# Side-chain replacements in a nanobody against the ribonuclease P protein

The target is the protein component of bacterial ribonuclease P.

Target sequence: MDETFSLPERIRKKKEFDHLYKKGKRYRGKYFNLIYLSSASSFSRMAVVVSKKVGSAVKRNKIKRWIRTLFRRNKHLFKNPFDIIIIVKKEILEASWLKLQDDYCAAVESISKNNSSQ

Starting nanobody, numbered sequentially along the chain: QVQLVESGGGLVQAGGSLRLSCAASGSVSSIYEVGWYRQAPGKERELVAAIFIRRGTTYYADSVKGRFTISRDNAKNTVYLQMNSLKPEDTAVYYCAADLSTSPTEYWGQGTQVTVSS

Predicted complex (target, then binder):
């Protein structure tokens, strides 16, 4: 598996966001929430959302890079392809990298188990 | 700082076995996950197997399940890839890589050649 995060793997269109917000399943975590559905693609796709309430533009961009790194490195944890919106919470500012890695991996494993029979 | 050194590659007949070693040195207590990757000529690098160092859980690519086994020896700070029932399609340069628990940094070895003759 490739450890890149390429353009086709990004959810960018308003229609795709609206579909996920309307139809997607929810996962609530300590540092982020997920909105997700099984993907029509042969690979998982992701968008990360960091509101201005989380911090400065520099902090928000650093957090986006962290989340993209976690997605890129952990594609193998998805049992089936998913489209995922990752909505970052302010609590991420207090996260260690270890805690964030653990919570991310647990979240991906959780959504895979909940949808593995489909 | 983590340094990774692969060893154990070589030439082997189809159906044979090899054991690769990934010896880690430096700040080894910070290692979160170790993966074995391979790259055949003209192809993209792909994840073959991975192990979460503290949890002990493992991952295998479909193409190697049942033939390859990843394991660790914490006393020697070494991760192994036991490769059985080798096929010519397994011919590649094999790399180990480590993700850290302390930061989003990753480290790579220099690679070891595996050649499987028919």
């Amino acid at each position: 598996m490739d450890e890149t995060f390429s353009l086709p793997e990004r959810i960018r269109k308003k229609k795709e966001f609206d579909h996920l917000y309307k139809k997607g399943k929810r996962y609530r975590g300590k540092y982020f929430n997920l909105i997700y559905l099984s993907s029509a693609s042969s690979f998982s796709r992701m968008a990360v959302v960091v509101s201005k309430k989380v911090g400065s533009a520099v902090k928000r961009n650093k957090i986006k890079r962290w989340i993209r790194t976690l997605f890129r490195r952990n594609k193998h944890l998805f049992k089936n392809p998913f489209d995922i919106i990752i909505i970052v919470k302010k609590e991420i500012l207090e996260a260690s990298w270890l805690k964030l890695q653990d919570d991310y991996c647990a979240a991906v494993e959780s959504i895979s188990k909940n949808n593995s029979s489909q | 700082q983590v340094q990774l050194v692969e060893s154990g590659g070589g030439l082997v007949q189809a159906g044979g076995s090899l054991r690769l070693s990934c010896a880690a040195s430096g700040s080894v207590s910070s290692i979160y996950e170790v993966g074995w990757y391979r790259q055949a000529p003209g192809k993209e690098r792909e994840l073959v197997a991975a192990i979460f160092i503290r949890r002990g859980t493992t991952y295998y690519a479909d193409s190697v399940k049942g033939r390859f086994t990843i394991s660790r020896d914490n006393a020697k700070n070494t991760v192994y890839l036991q490769m059985n029932s080798l096929k010519p399609e397994d011919t590649a340069v094999y790399y180990c890589a480590a993700d850290l628990s302390t930061s989003p940094t990753e480290y790579w070895g220099q690679g070891t050649q595996v050649t499987v003759s028919s």

All structures and outcomes here are computed rather than measured, with the effect of each replacement judged from a model's assessment of the predicted interface.

## The CDR2 and CDR3 loops

The first mutant carries Arg55Ser in the binder's CDR2, and predicted affinity falls relative to the parent, meaning the best design so far. Arg55 forms a salt bridge with Glu109 on a target helix. Serine is short and uncharged, so it cannot form that bridge, but the model places this mutant too uncertainly to show whether that loss is the cause.

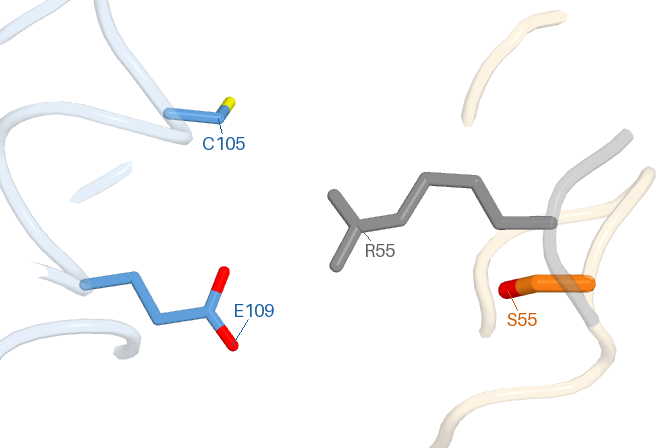
Arg55Ser, with the old side chain in gray, the new one in orange, and target residues Cys105 and Glu109 in blue. Throughout, dashed lines are the polar contacts of just the one model drawn; a bond that most other predictions lack is treated as absent in the text.

With Pro104Trp in CDR3, the nanobody is predicted to bind far more weakly. The parent's proline rests against target Trp97 while its backbone hydrogen-bonds to target Arg73. No reliable pose emerges for the mutant. Tryptophan may be too large for the site, and it also removes the ring that restrains the loop's backbone.

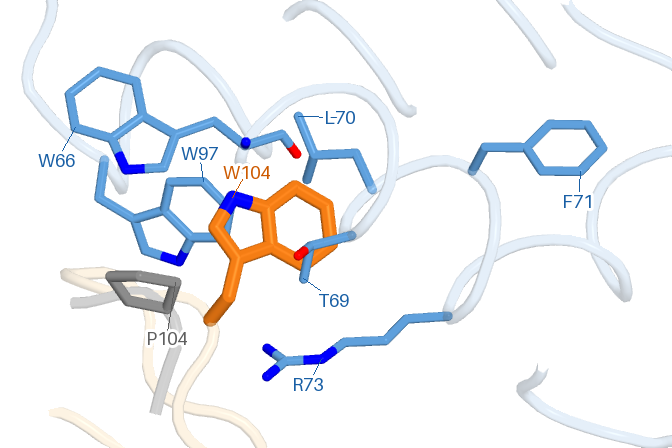
Pro104Trp laid onto the parent's pose, with target residues including Trp66, Arg73 and Trp97.

Phe52Gln, in CDR2, lowers predicted affinity. The phenyl ring lies against target Leu77 and Cys105, a nonpolar patch on the helical surface. The mutant's own contacts are uncertain, but a polar amide is probably a poor cover for such a patch.

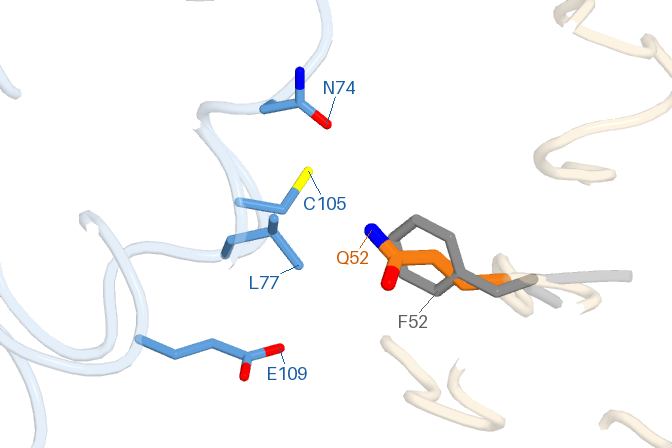
Phe52Gln beside target Asn74, Leu77, Cys105 and Glu109.

The Ala50Leu mutant, also altered in CDR2, is predicted to bind more weakly. Alanine only grazes target His76, which might suggest room for a larger side chain. Yet the model finds no convincing arrangement with leucine, so the space may be tighter than that light contact implies. The starting design remains the parent.

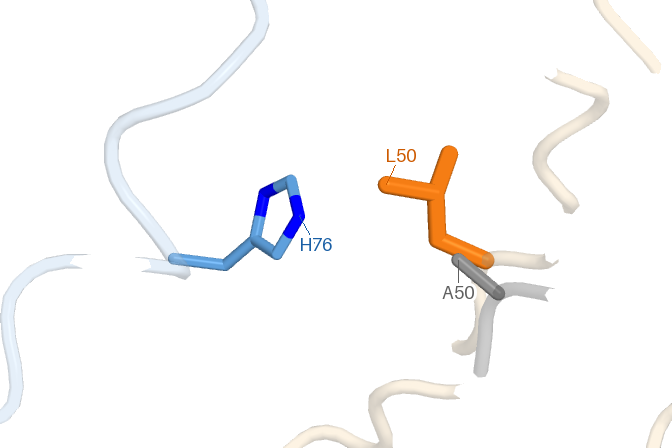
Ala50Leu beside target His76.

Predicted affinity rises with Ser103Gly in CDR3, and this mutant becomes the parent. Serine and glycine both hydrogen-bond to target Trp97 through the backbone, so the contacts do not explain the gain. Glycine allows backbone angles that other residues disfavor, and it may let the loop hold the same bond with less strain.

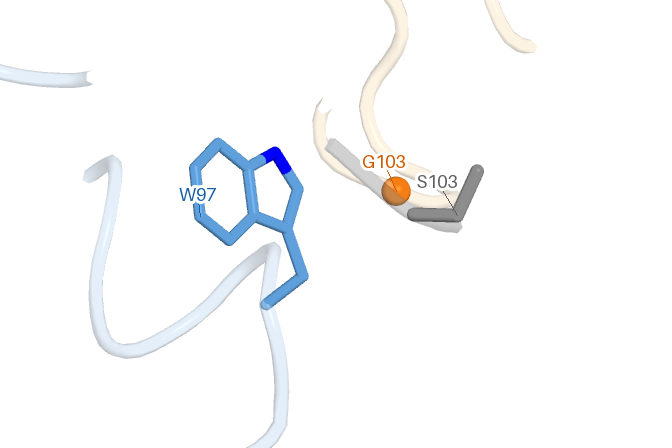
Ser103Gly beside target Trp97.

Pro104Lys makes the new parent much less likely to bind, by the model. Proline's contacts with target Trp97 and Arg73 give way to a poorly defined complex. Lysine would bring a positive charge near Arg73, but uncharged tryptophan also does badly here, so the loss of proline is the simpler explanation.

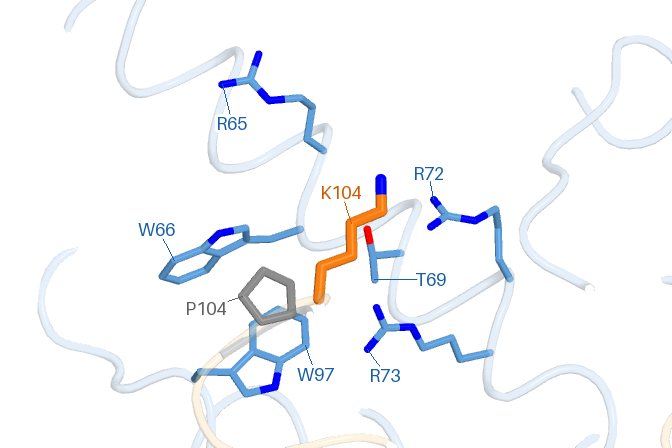
Pro104Lys laid onto the parent's pose, with target residues including Arg65, Arg72, Arg73 and Trp97.

For Pro104Ile, predicted affinity falls steeply. Isoleucine is nonpolar and could in principle sit against target Trp97 as proline does, yet the mutant has no dependable pose. With aromatic, charged and aliphatic replacements all faring alike, proline's compact ring and fixed backbone geometry seem to matter more than hydrophobicity alone. Pro104 stays.

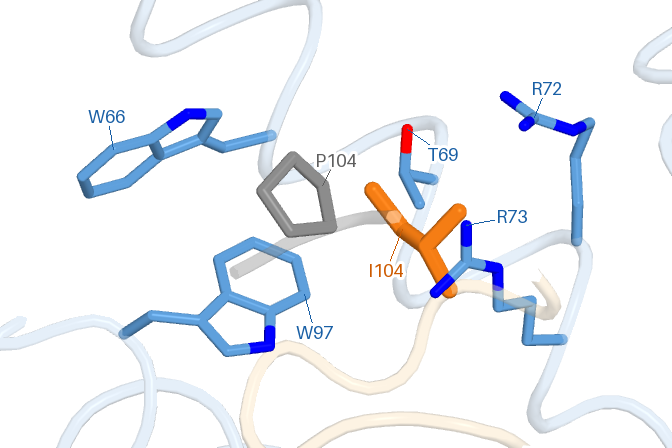
Pro104Ile laid onto the parent's pose, among target Trp66, Thr69, Arg72, Arg73 and Trp97.

## Aromatic and charged contacts along the target's helices

Tyr32Ile, in CDR1, is predicted to weaken binding greatly. The tyrosine does two jobs on one target helix, lying against Leu98 and Gln101 and hydrogen-bonding to Asp102. Isoleucine has neither the flat ring nor the hydroxyl, which may be why the model cannot settle on a complex.

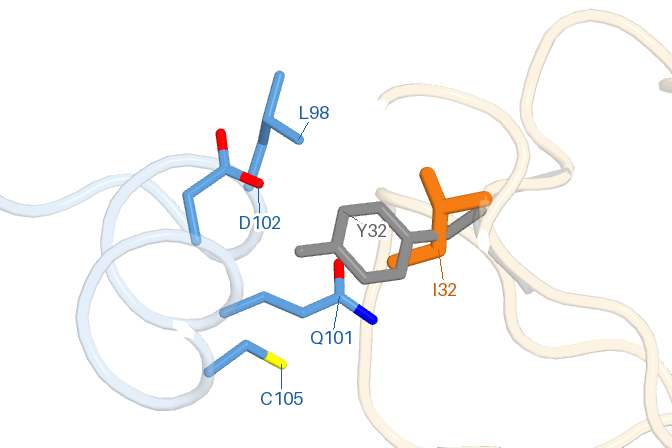
Tyr32Ile laid onto the parent's pose, facing target Leu98, Gln101, Asp102 and Cys105.

The Glu106Gln mutant, changed in CDR3, is predicted to bind more tightly. Glutamate lies against target Arg73 and forms a salt bridge with it, but it also sits close to the negative charge of target Glu3. Glutamine keeps the packing against Arg73 while giving up both charge interactions. Relief of the repulsion plausibly outweighs the lost bridge, a reminder to look at all of a charged residue's neighbors. The parent now carries Gly103 and Gln106.

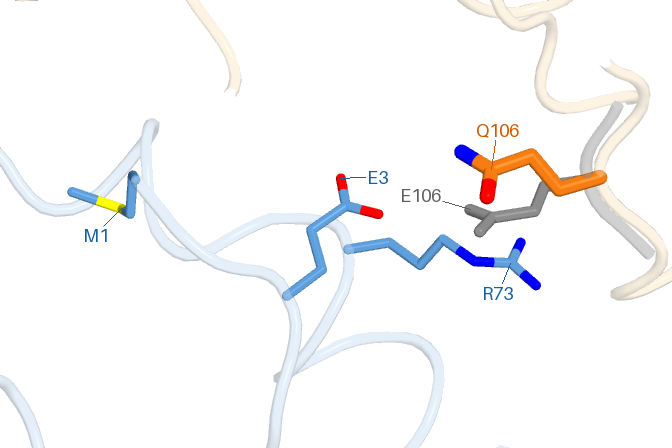
Glu106Gln with target Met1, Glu3 and Arg73.

Arg55Asn leaves predicted affinity about the same and is not carried forward. The salt bridge to target Glu109 disappears, and asparagine makes no lasting contact in its place. The bridge therefore looks dispensable in this parent. The contacts do not explain why serine costs more, although that replacement is made in an earlier parent.

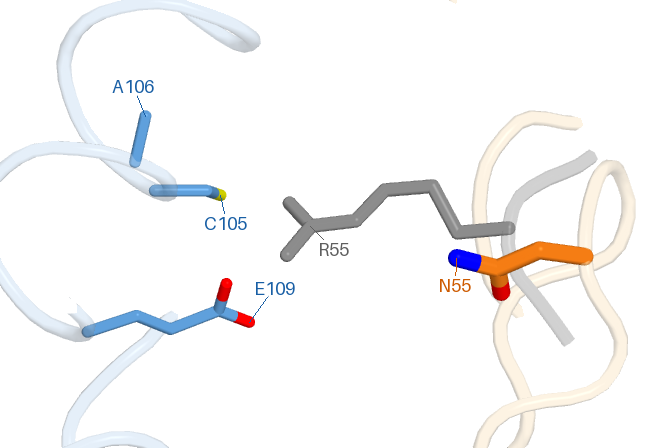
Arg55Asn near target Cys105, Ala106 and Glu109.

By the model, Phe52Met is less likely to bind than the parent. Methionine touches the same target residues as phenylalanine, Leu77 and Cys105, so the difference is not a matter of lost partners. Taken with the glutamine mutant, this suggests that a broad, rigid ring covers the patch better than a flexible chain, even a nonpolar one.

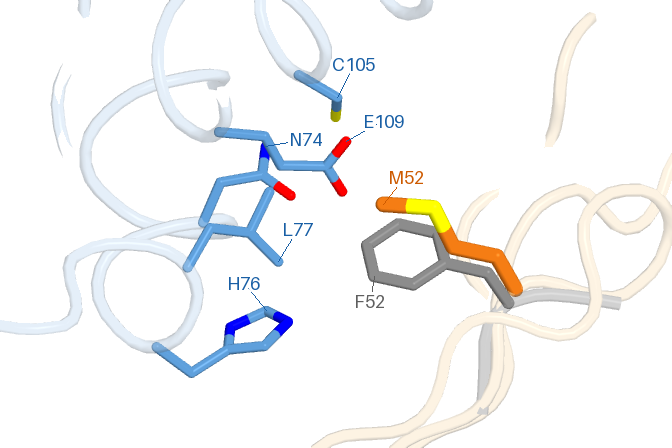
Phe52Met with target Asn74, His76, Leu77, Cys105 and Glu109.

A large drop in predicted affinity follows Tyr32Trp. Tyrosine's fit against target Leu98 and Gln101 gives way to an uncertain pose. Tryptophan is aromatic, but it is bulkier and has no hydroxyl to offer target Asp102. Together with the isoleucine result, this points to a need for tyrosine's particular shape and hydrogen bond, and the parent keeps it.

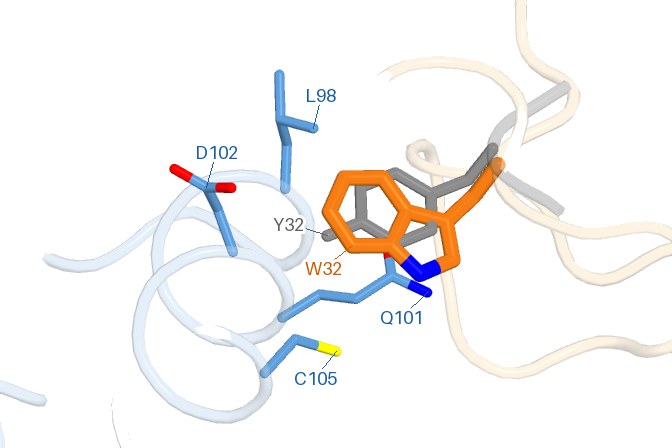
Tyr32Trp facing target Leu98, Gln101, Asp102 and Cys105.

With Glu33Lys, a charge reversal in CDR1, the nanobody is predicted to bind far more tightly. Glutamate hydrogen-bonds to target His76. Lysine instead lies along His76 and hydrogen-bonds to target Asn74 and the backbone of target Arg73. Its long chain and terminal amine probably suit this stretch of helix, since the amine can donate to a backbone carbonyl and a carboxylate cannot. Lys33 joins Gly103 and Gln106 in the parent.

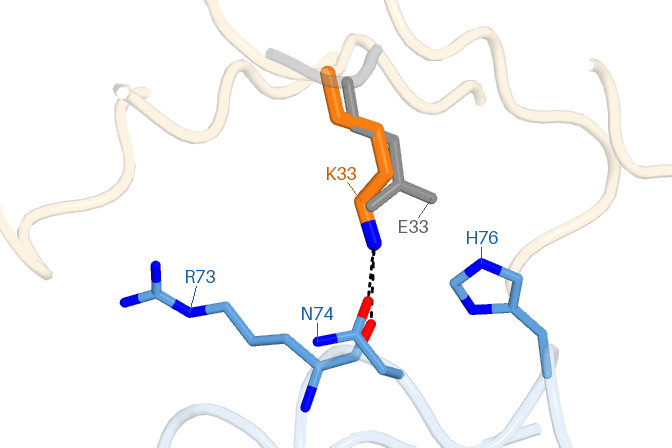
Glu33Lys beside target Arg73, Asn74 and His76.

## CDR3 and the CDR2 rim

Gly103Pro sharply reduces predicted affinity. Glycine's backbone hydrogen-bonds to target Trp97, whereas the proline mutant cannot be placed with confidence. Proline lacks a backbone amide hydrogen and tightly restricts backbone angles, and either could disturb this part of CDR3. The order of glycine, then serine, then proline fits a need for flexibility at position 103, right beside a position that seems to need rigidity.

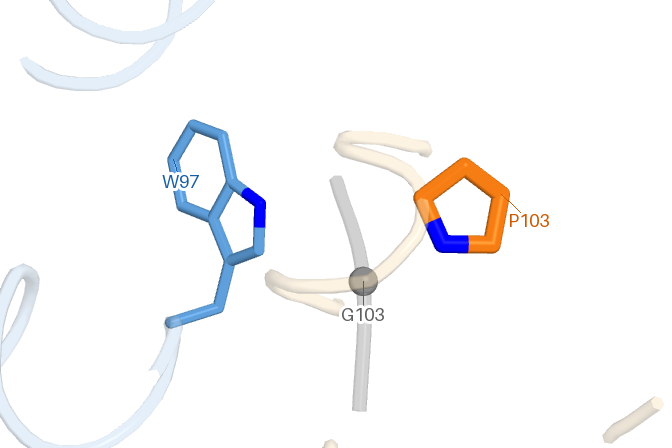
Gly103Pro beside target Trp97.

The Arg55Lys mutant is predicted to bind about as well as the parent, which keeps its arginine. Lysine preserves the positive charge, but it holds neither the salt bridge to target Glu109 nor any other stable contact. As with asparagine, losing the bridge appears to cost little.

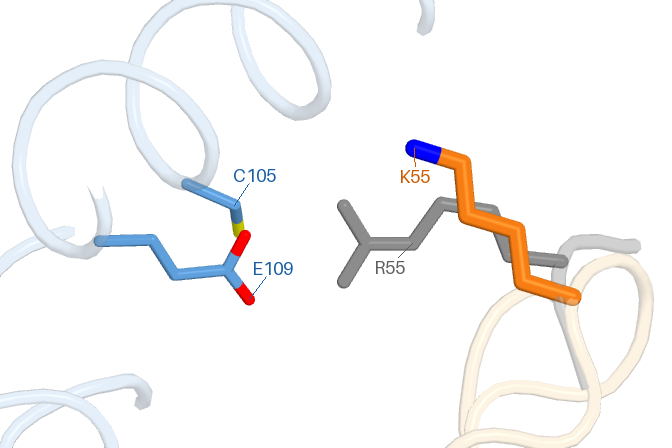
Arg55Lys near target Cys105 and Glu109.

Asp99Trp, in CDR3, leaves the nanobody far less likely to bind, by the model. Aspartate forms a salt bridge with target Arg73, while tryptophan only rests against that residue. With binder position 106 now neutral, the replacement removes Arg73's remaining salt bridge to the nanobody. That loss is a likely cause, though this mutant cannot separate it from the effect of added bulk. Asp99 is retained.

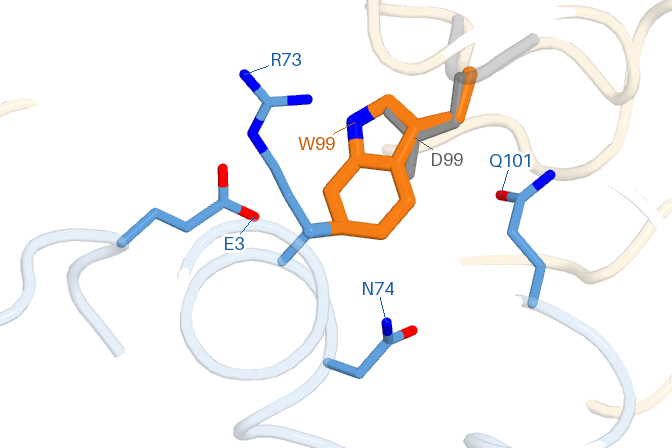
Asp99Trp among target Glu3, Arg73, Asn74 and Gln101.

Predicted affinity is essentially unchanged by Arg54His in CDR2, so the parent stands. Neither arginine nor histidine engages the target consistently. Elsewhere, binder Tyr32 gains packing against target Asp102, but this brings no clear benefit.

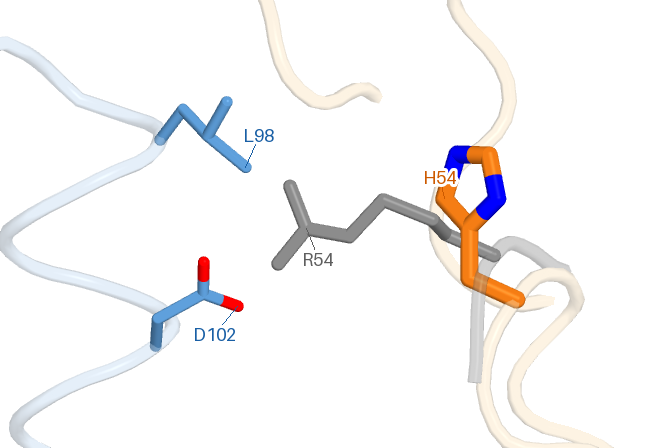
Arg54His with target Leu98 and Asp102.

## The interface as a whole

The best design combines Glu33Lys, Ser103Gly and Glu106Gln. Its interface is modelled with confidence, and it is predicted to bind far more tightly than the starting nanobody.

Final sequence: QVQLVESGGGLVQAGGSLRLSCAASGSVSSIYKVGWYRQAPGKERELVAAIFIRRGTTYYADSVKGRFTISRDNAKNTVYLQMNSLKPEDTAVYYCAADLSTGPTQYWGQGTQVTVSS

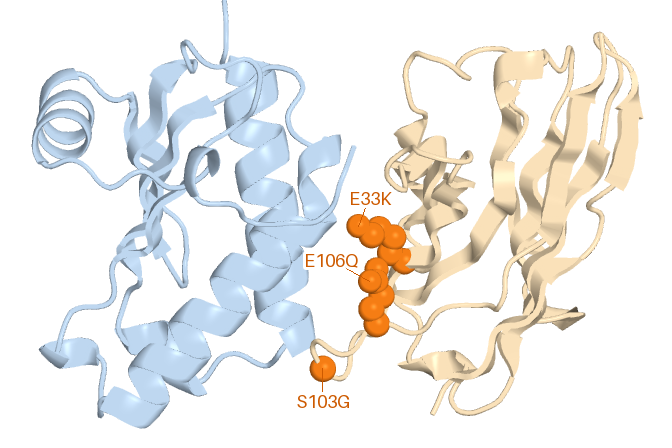
The final complex, with the target in pale blue, the binder in pale orange, and side chains that differ from the start as orange spheres.

Around target Arg73, Asn74 and His76, the predictions favor a binder with a long hydrogen-bond donor at position 33, a small acid at 99 and a neutral amide at 106. Lys33 brings the largest gain, Asp99 pairs with the target's arginine, and Gln106 touches that arginine without placing a like charge beside target Glu3. Binder position 50 does better as alanine than as leucine. Binder Leu47 and Tyr59 also contact target His76, and binder Tyr37 contacts target Glu3, but no mutant tests them.

Along the target helix from Trp97 to Cys105, the predictions favor tyrosine at binder position 32, for packing plus a hydrogen bond, and phenylalanine at 52, where it also covers target Leu77. CDR3 meets this helix largely through backbone hydrogen bonds, and it does best with a flexible Gly103 followed by a rigid Pro104.

The CDR2 rim is more forgiving. Position 54 accepts histidine, and position 55 accepts asparagine or lysine, although serine there lowers predicted affinity in the starting design. The changes to avoid, according to the model, are replacing Tyr32 or Pro104, putting proline at 103, trading the ring at 52 for a flexible chain, and exchanging Asp99 for a bulky neutral residue.